# Changing a minibinder against a PEP-CTERM protein

The target is a PEP-CTERM protein-sorting domain-containing protein from Pseudomonadota.

Target sequence: MNRQLKQLFKTSLIALISTCGVSDAQAGILTFSLDYSGLAFGNSTVAKGIISIDDQLIPNPGSSFLDLSDNQIIKALTLTVSNATGGVGNGTFQMTDFDFATWDTAGDTLDFTKQLLGQWTQGGGWGTATRWDGSAGEFNLYAKTGSNAPTSSGYFTLATNNDFINGDLLKLVSFKPIAGSVQPVPLPAPLWLFGSAIGMFLTRRTCKKGN

Starting binder sequence: MDEELLKKLQELKKELGKKMREMMQEVKKEGSKVVSEEEFKKFRKVDDKFLDVSLEIQRLRASG

All structures and binding outcomes here were predicted by computation, and none was measured in an experiment.

## Round 1: S32V

For predicted binding to the target, S32V was inconsequential. It replaced a polar serine in the binder's loop with a hydrophobic valine, but neither version could be placed reliably on the target. The starting sequence remained the working design.

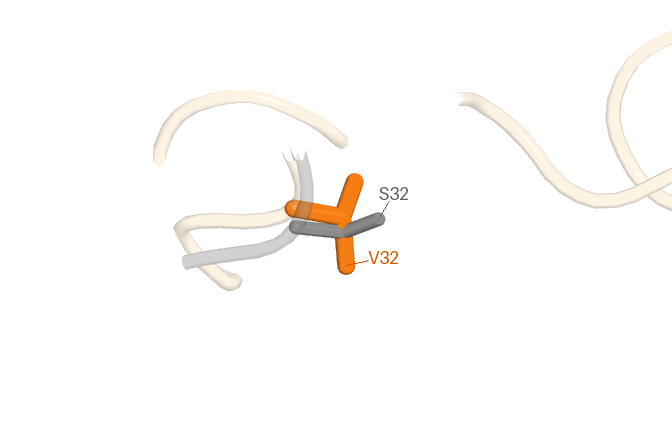
S32V, with no target residue near enough to draw; close-ups show old side chains in gray, new ones in orange and target residues in blue. Only one of the repeated predictions is pictured each time, with dashes for its possible hydrogen bonds; the description keeps to bonds found in a majority of the models.

## Round 2: Q58L

Predicted affinity for the Q58L variant stayed about the same. Exchanging an amide for a hydrocarbon side chain in the binder's second helix left the binding mode uncertain, and the change was dropped.

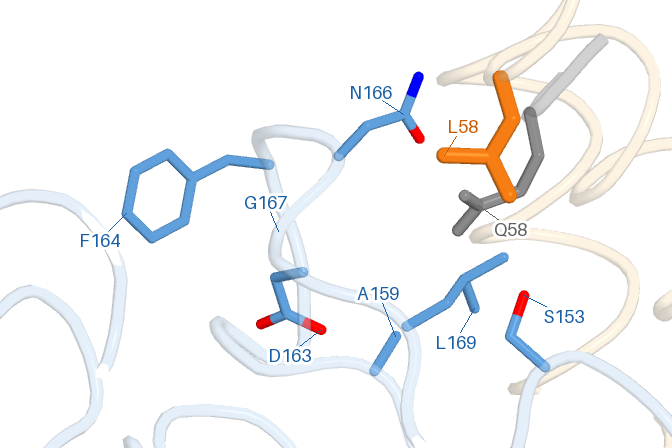
Q58L with target residues including S153, F164 and L169.

## Round 3: R21Q/L55F/R61Y

Once R21Q/L55F/R61Y was in the sequence, expected affinity was essentially unchanged. The binder lost a positive charge from each helix and gained aromatic rings in the second, yet still had no dependable placement. The working design stayed as it was.

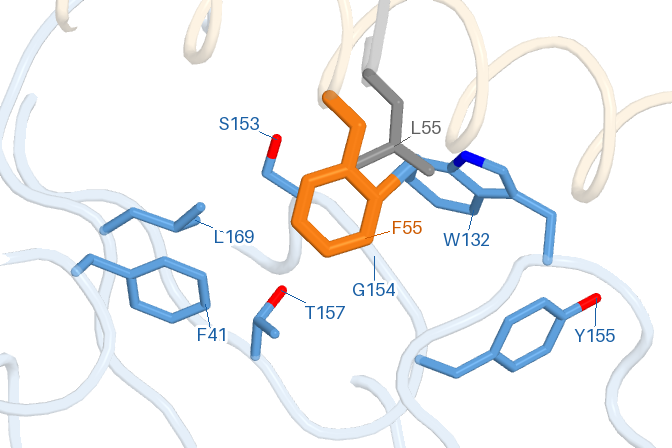
L55F with target residues including F41, W132 and Y155.

## Round 4: V34N/E38K/F50I

The V34N/E38K/F50I variant was compared with the working design, and its predicted binding was judged better. A defined interface emerged, with I50 of the binder's second helix resting against target S153 and F164. Binder N34, in the loop, and K38, in the second helix, made no lasting target contact.

Isoleucine may have fitted where phenylalanine was too bulky, but the other changes could have acted indirectly, so none could be credited alone. All three were carried forward.

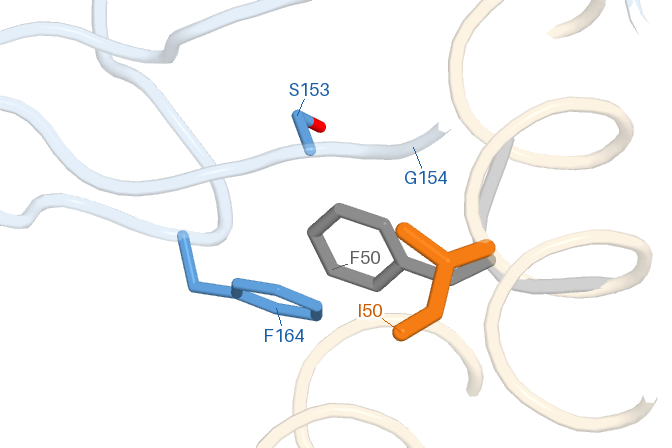
F50I with target S153, G154 and F164, the old binder overlaid on the new pose.

## Round 5: F40T

Per the model, F40T probably impaired recognition of the target severely. Binder F40, in the second helix, had lain across target strand residues S63, S64, F65, D104 and E138. With threonine there, the binder could no longer be positioned reliably. The broad ring appeared to be an anchor that a small polar side chain could not replace, and F40 was retained.

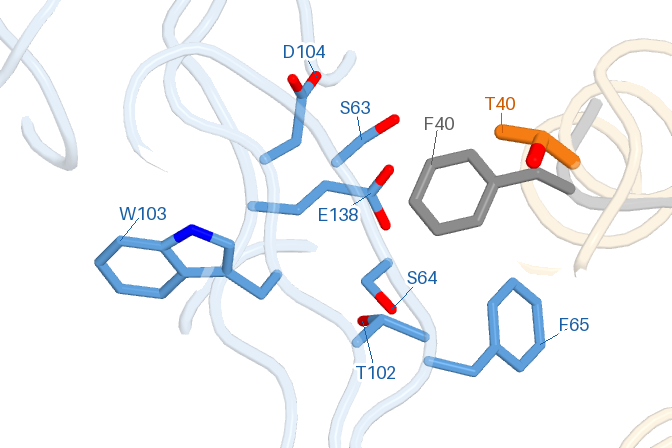
F40T with target residues including S63, S64 and F65, the variant overlaid on the earlier design's pose.

## Round 6: S32V

With S32V, this binder was predicted to hold the target far more tightly. In the binder's loop, serine had touched only target F65, whereas valine also reached target D67 and F100. Binder V27 gained contact with target F100 too, and binder R21 engaged target N162 and F164, although binder Q10 and K13 lost contacts.

Valine plausibly completed a hydrophobic cluster around target F65 and F100. The same change had made no evident difference in round 1, which suggested that it needed an established interface to be useful. It joined the working design.

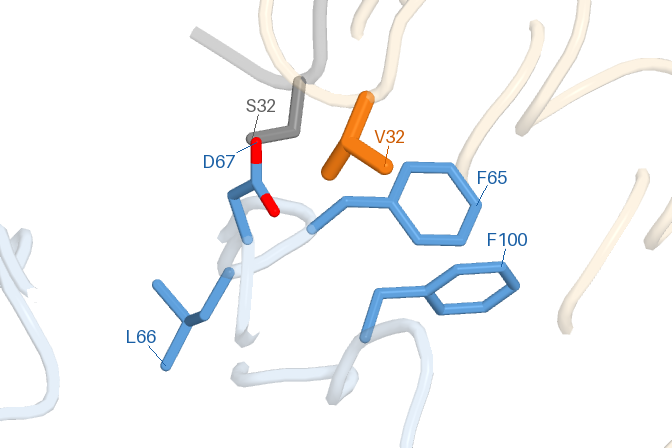
S32V with target F65, L66, D67 and F100.

## Round 7: R21D/V35L/R44H

For predicted binding, R21D/V35L/R44H was very harmful. In the binder's first helix, R21 had hydrogen-bonded to the backbone of target N162 and leaned on target F164; aspartate only grazed target T145. In the second helix, H44 kept a hydrogen bond to target E138 and met target W132, but lacked arginine's salt bridge to E138 and bond to target Y142. Binder loop residue 35 touched target F65 either way.

Losing the reach and charge of the arginines was a likely cause, though neither was tested alone. The set was discarded.

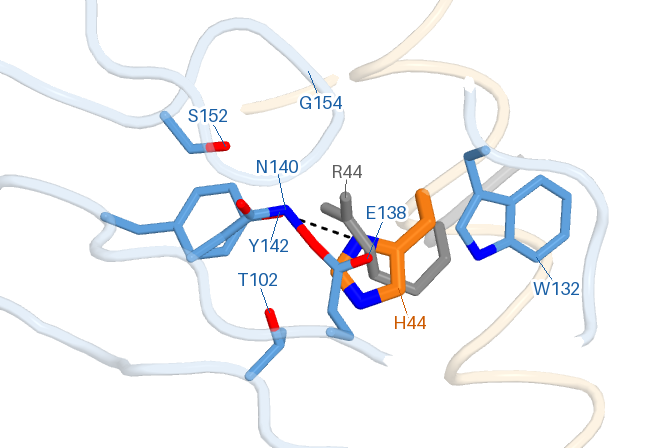
R44H with target residues including W132, E138 and Y142.

## Round 8: K13M/M24F/Q58M

Predicted affinity for the K13M/M24F/Q58M variant went down sharply, and the binder shifted on the target. In its first helix, M13 settled against target F164, while F24 kept methionine's contact with target F100 but traded target Y142 for D99. In its second helix, M58 stayed beside target F41 and reached L169, but could not form glutamine's hydrogen bond to the target A40 backbone.

Binder R21 and V27 also lost contacts. The new hydrophobic packing apparently did not repay the rearrangement, and the working design stood.

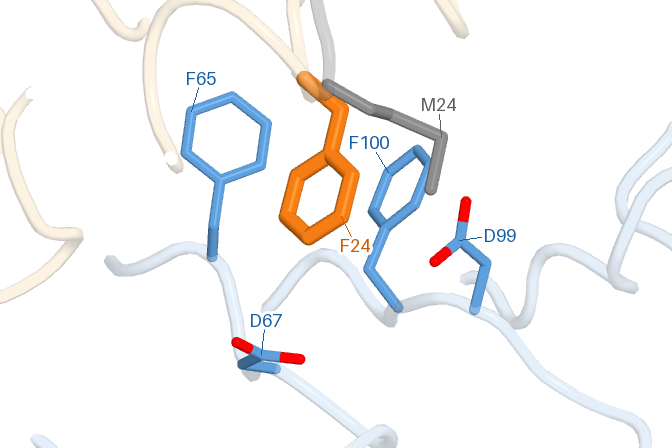
M24F with target F65, D67, D99 and F100, the old binder overlaid on the new pose.

## Round 9: M24Q

Once M24Q was in the sequence, expected affinity was higher. Glutamine in the binder's first helix preserved methionine's packing against target F100 and Y142, and added hydrogen bonds to target D99 and the A143 backbone. This site seemed to suit a side chain long enough to lie along the rings, with a polar tip for the groups beyond. Binder R44 lost its salt bridge to target E138, but Q24 was carried forward.

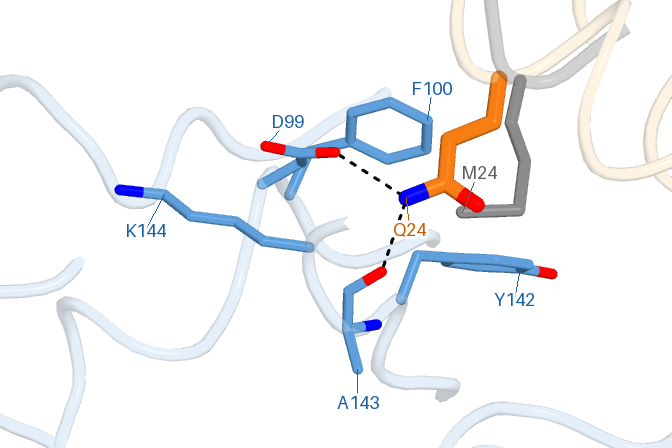
M24Q with target residues including D99, F100, Y142 and A143.

## Round 10: V32E

The V32E variant was set against the working design, and its predicted binding was judged much worse. Glutamate in the binder's loop touched the same target residues as valine, F65, D67 and F100, but brought a negative charge close to D67. Repulsion, together with the cost of placing a charge against aromatic rings, probably explained the decline. V32 was kept.

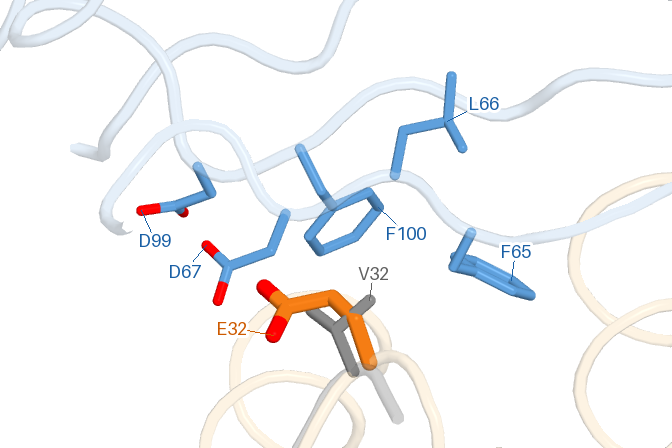
V32E with target residues including F65, D67 and F100.

## Round 11: Q24M/V27I/K33Q

Per the model, Q24M/V27I/K33Q probably weakened recognition of the target greatly. Binder M24 added contact with target F164 but gave up the hydrogen bonds to target D99 and A143. Nearby in the first helix, I27 met target F65 and F100 as valine had. In the binder's loop, Q33 lost lysine's salt bridge to target D70.

Round 9 implicated the return to methionine, but the other changes may have added to the loss. None was kept.

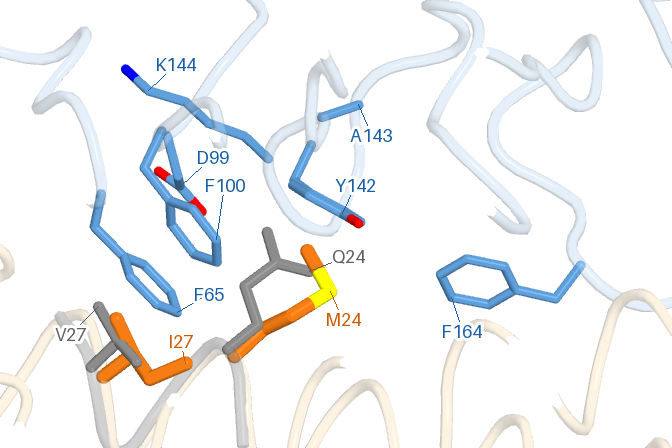
Q24M/V27I with target residues including F65, D99, F100 and Y142.

## Round 12: R21L/F43L/L55F

With R21L/F43L/L55F, the binder was predicted to hold the target far more loosely. Binder L21 still touched target F164 but could not reproduce arginine's hydrogen bonds to target N162. In the second helix, L43 remained among target F65, F100 and Y142 but lost phenylalanine's contact with T102. Binder F55 kept target F41 and lost leucine's contact with W132.

Each change gave something up, even the one that added bulk, so the blame could not be assigned. The working design was retained.

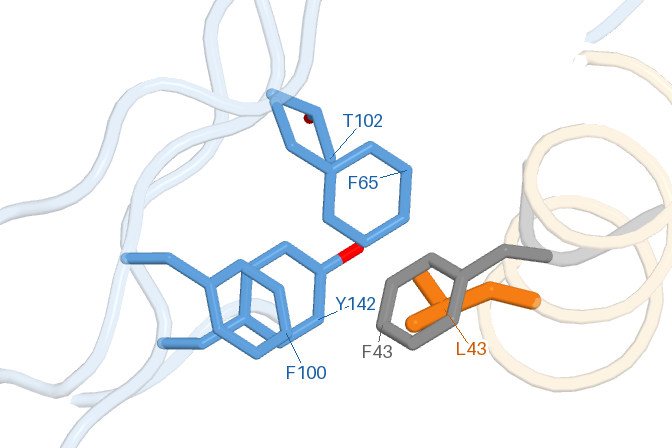
F43L with target F65, F100, T102 and Y142.

## Round 13: Q24M/K28N/K33R

For predicted binding, Q24M/K28N/K33R was strongly detrimental. Binder M24 again lacked glutamine's hydrogen bonds. A helical turn away, N28 replaced lysine's salt bridge to target D99 with a neutral hydrogen bond. Binder R33 preserved the salt bridge to target D70 and also touched target Q72.

Weaker pairing with target D99 from both binder positions 24 and 28 offered a plausible explanation, and the variant was set aside.

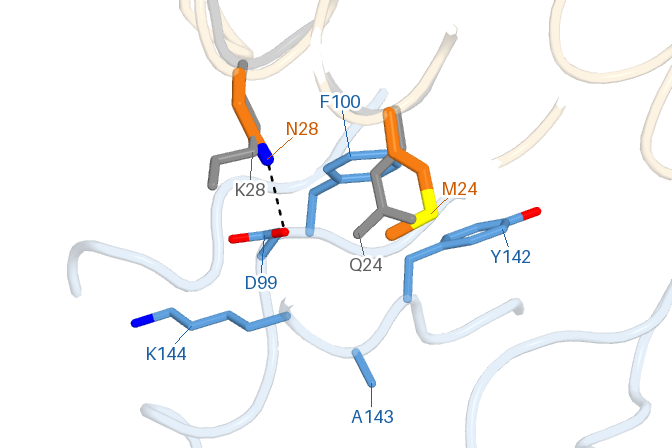
Q24M/K28N with target residues including D99, F100 and A143.

## Round 14: K14F/G17T/R61K

Predicted affinity for the K14F/G17T/R61K variant went up. In the binder's first helix, K14 had touched target I165, whereas F14 lay against target F164. G17 had scarcely reached F164, but T17 both pressed against it and hydrogen-bonded to its backbone. Binder position 61, in the second helix, had no persistent contact before or after.

Binder K13, R21 and R44 gained hydrogen bonds to the target backbone, though R21 released target N162. A closer fit around the target's F164 loop may have been responsible, but the changes were not separated. All three entered the working design.

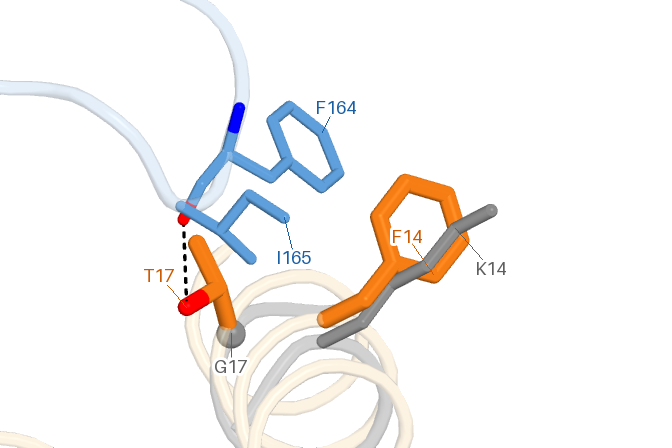
K14F/G17T with target F164 and I165.

## Round 15: V27L

Once V27L was in the sequence, expected affinity was lower. Leucine touched target F65 and F100 just as valine had, but its binder neighbors were disturbed: Q24 lost contact with target Y142, K28 with target F100, and F40 with target S63. Despite some new contacts elsewhere, the longer side chain may have crowded an already filled cluster. V27 stayed.

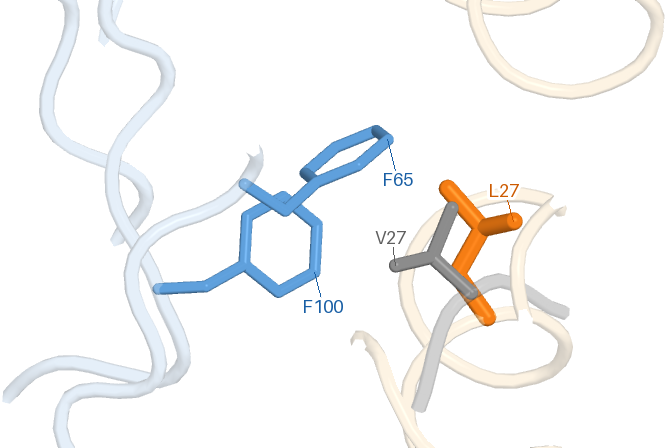
V27L with target F65 and F100.

## Round 16: L51N

The L51N variant was compared with the working design, and its predicted binding was judged far worse. L51, in the binder's second helix, had nestled against target F41, G154 and T157. Asparagine lay instead against target W132, G154 and Y155, hydrogen-bonding to the Y155 backbone, while binder R44 lost its bonds to the target backbone. The new hydrogen bond apparently could not make up for leucine's nonpolar packing, and L51 was retained.

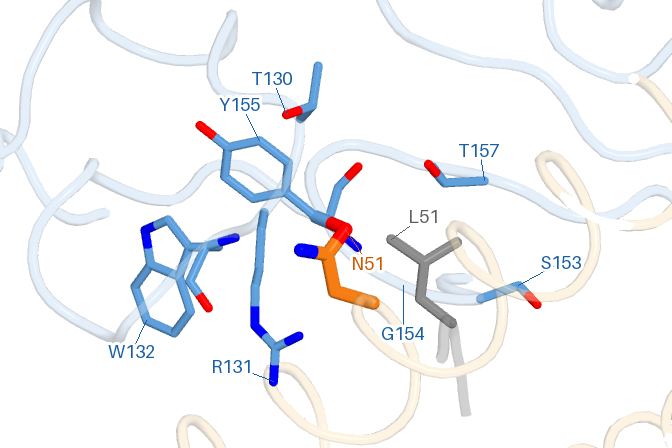
L51N with target residues including W132, G154, Y155 and T157.

## Round 17: Q10L/V32M/D48I

Per the model, Q10L/V32M/D48I probably impaired recognition of the target substantially. In the binder's first helix, L10 lost glutamine's contact with target I165. Binder M32 kept valine's partners, so the contacts revealed little about its role. In the second helix, I48 touched target D133 and Y155 where aspartate had touched W132.

Nearby, binder R44 lost contact with target W132 and its bonds to the A136 and G137 backbone. That disturbance may have contributed, and the set was dropped.

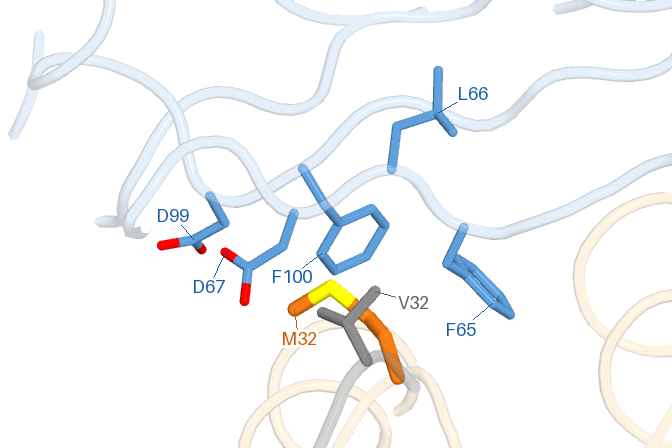
V32M with target residues including F65, D67 and F100.

## Round 18: Q25Y/K33E/R44H

With Q25Y/K33E/R44H, the binder was predicted to hold the target more loosely. In its first helix, Y25 lost glutamine's hydrogen bond to target T145. Binder K33 no longer had a stable partner in the working design, and E33 found none either. Binder H44 still touched target W132 and E138, but lacked arginine's salt bridge to D104 and bonds to the A136 and G137 backbone.

As in round 7, histidine seemed a poor substitute for arginine, although again it was not tested alone. The changes were not adopted.

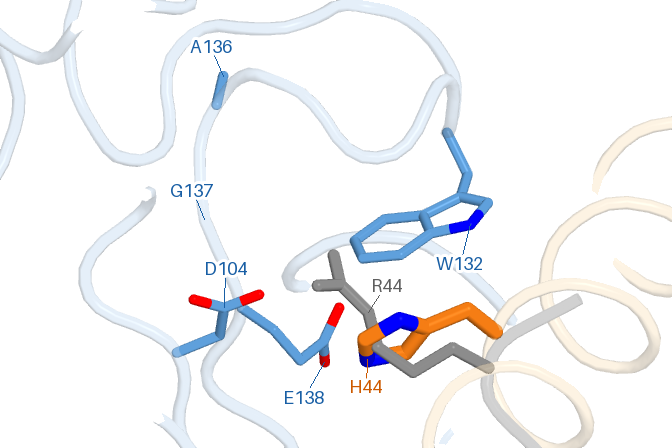
R44H with target D104, W132, A136, G137 and E138.

## The design with K14F/G17T/M24Q/S32V/V34N/E38K/F50I/R61K

The best design overall came from round 14. It had a confidently modeled interface and was predicted to bind far better than the starting sequence.

Final binder sequence: MDEELLKKLQELKFELTKKMREMQQEVKKEGVKNVSEKEFKKFRKVDDKILDVSLEIQRLKASG

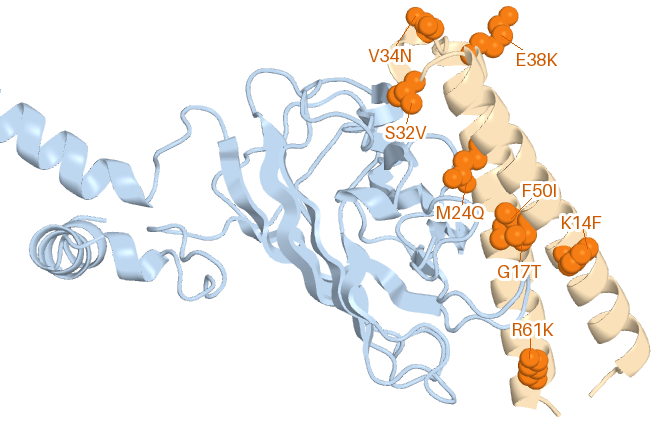
The final complex, with the target in pale blue, the binder in pale orange and side chains that differ from the start as orange spheres.

## What this target wants from a binder

The predictions favored well-fitted hydrophobic side chains on the target's aromatic surface. Around target F65 and F100, these were compact valines at binder positions 27 and 32 and phenylalanines at 40 and 43. Binder L51 covered a separate patch by target F41 and T157. Single changes supported V27, V32, F40 and L51, whereas F43 was varied only in combination.

Beside this core, the predictions favored polar side chains with specific partners, most clearly binder Q24, which bonded to target D99 and A143. Combined changes gave weaker support to the long, positive binder residues K28, by target D99, and R44, by target D104. The same caution applied to binder R21, bonded to the target backbone, F14 and T17 against target F164, and I50 against target S153.

The predictions argued against a negative charge next to target D67, small polar replacements for binder F40 or L51, and a longer side chain at binder position 27. Added hydrophobicity or a new hydrogen bond was not enough by itself: each appeared to help when it suited the local target surface and preserved the packing around it.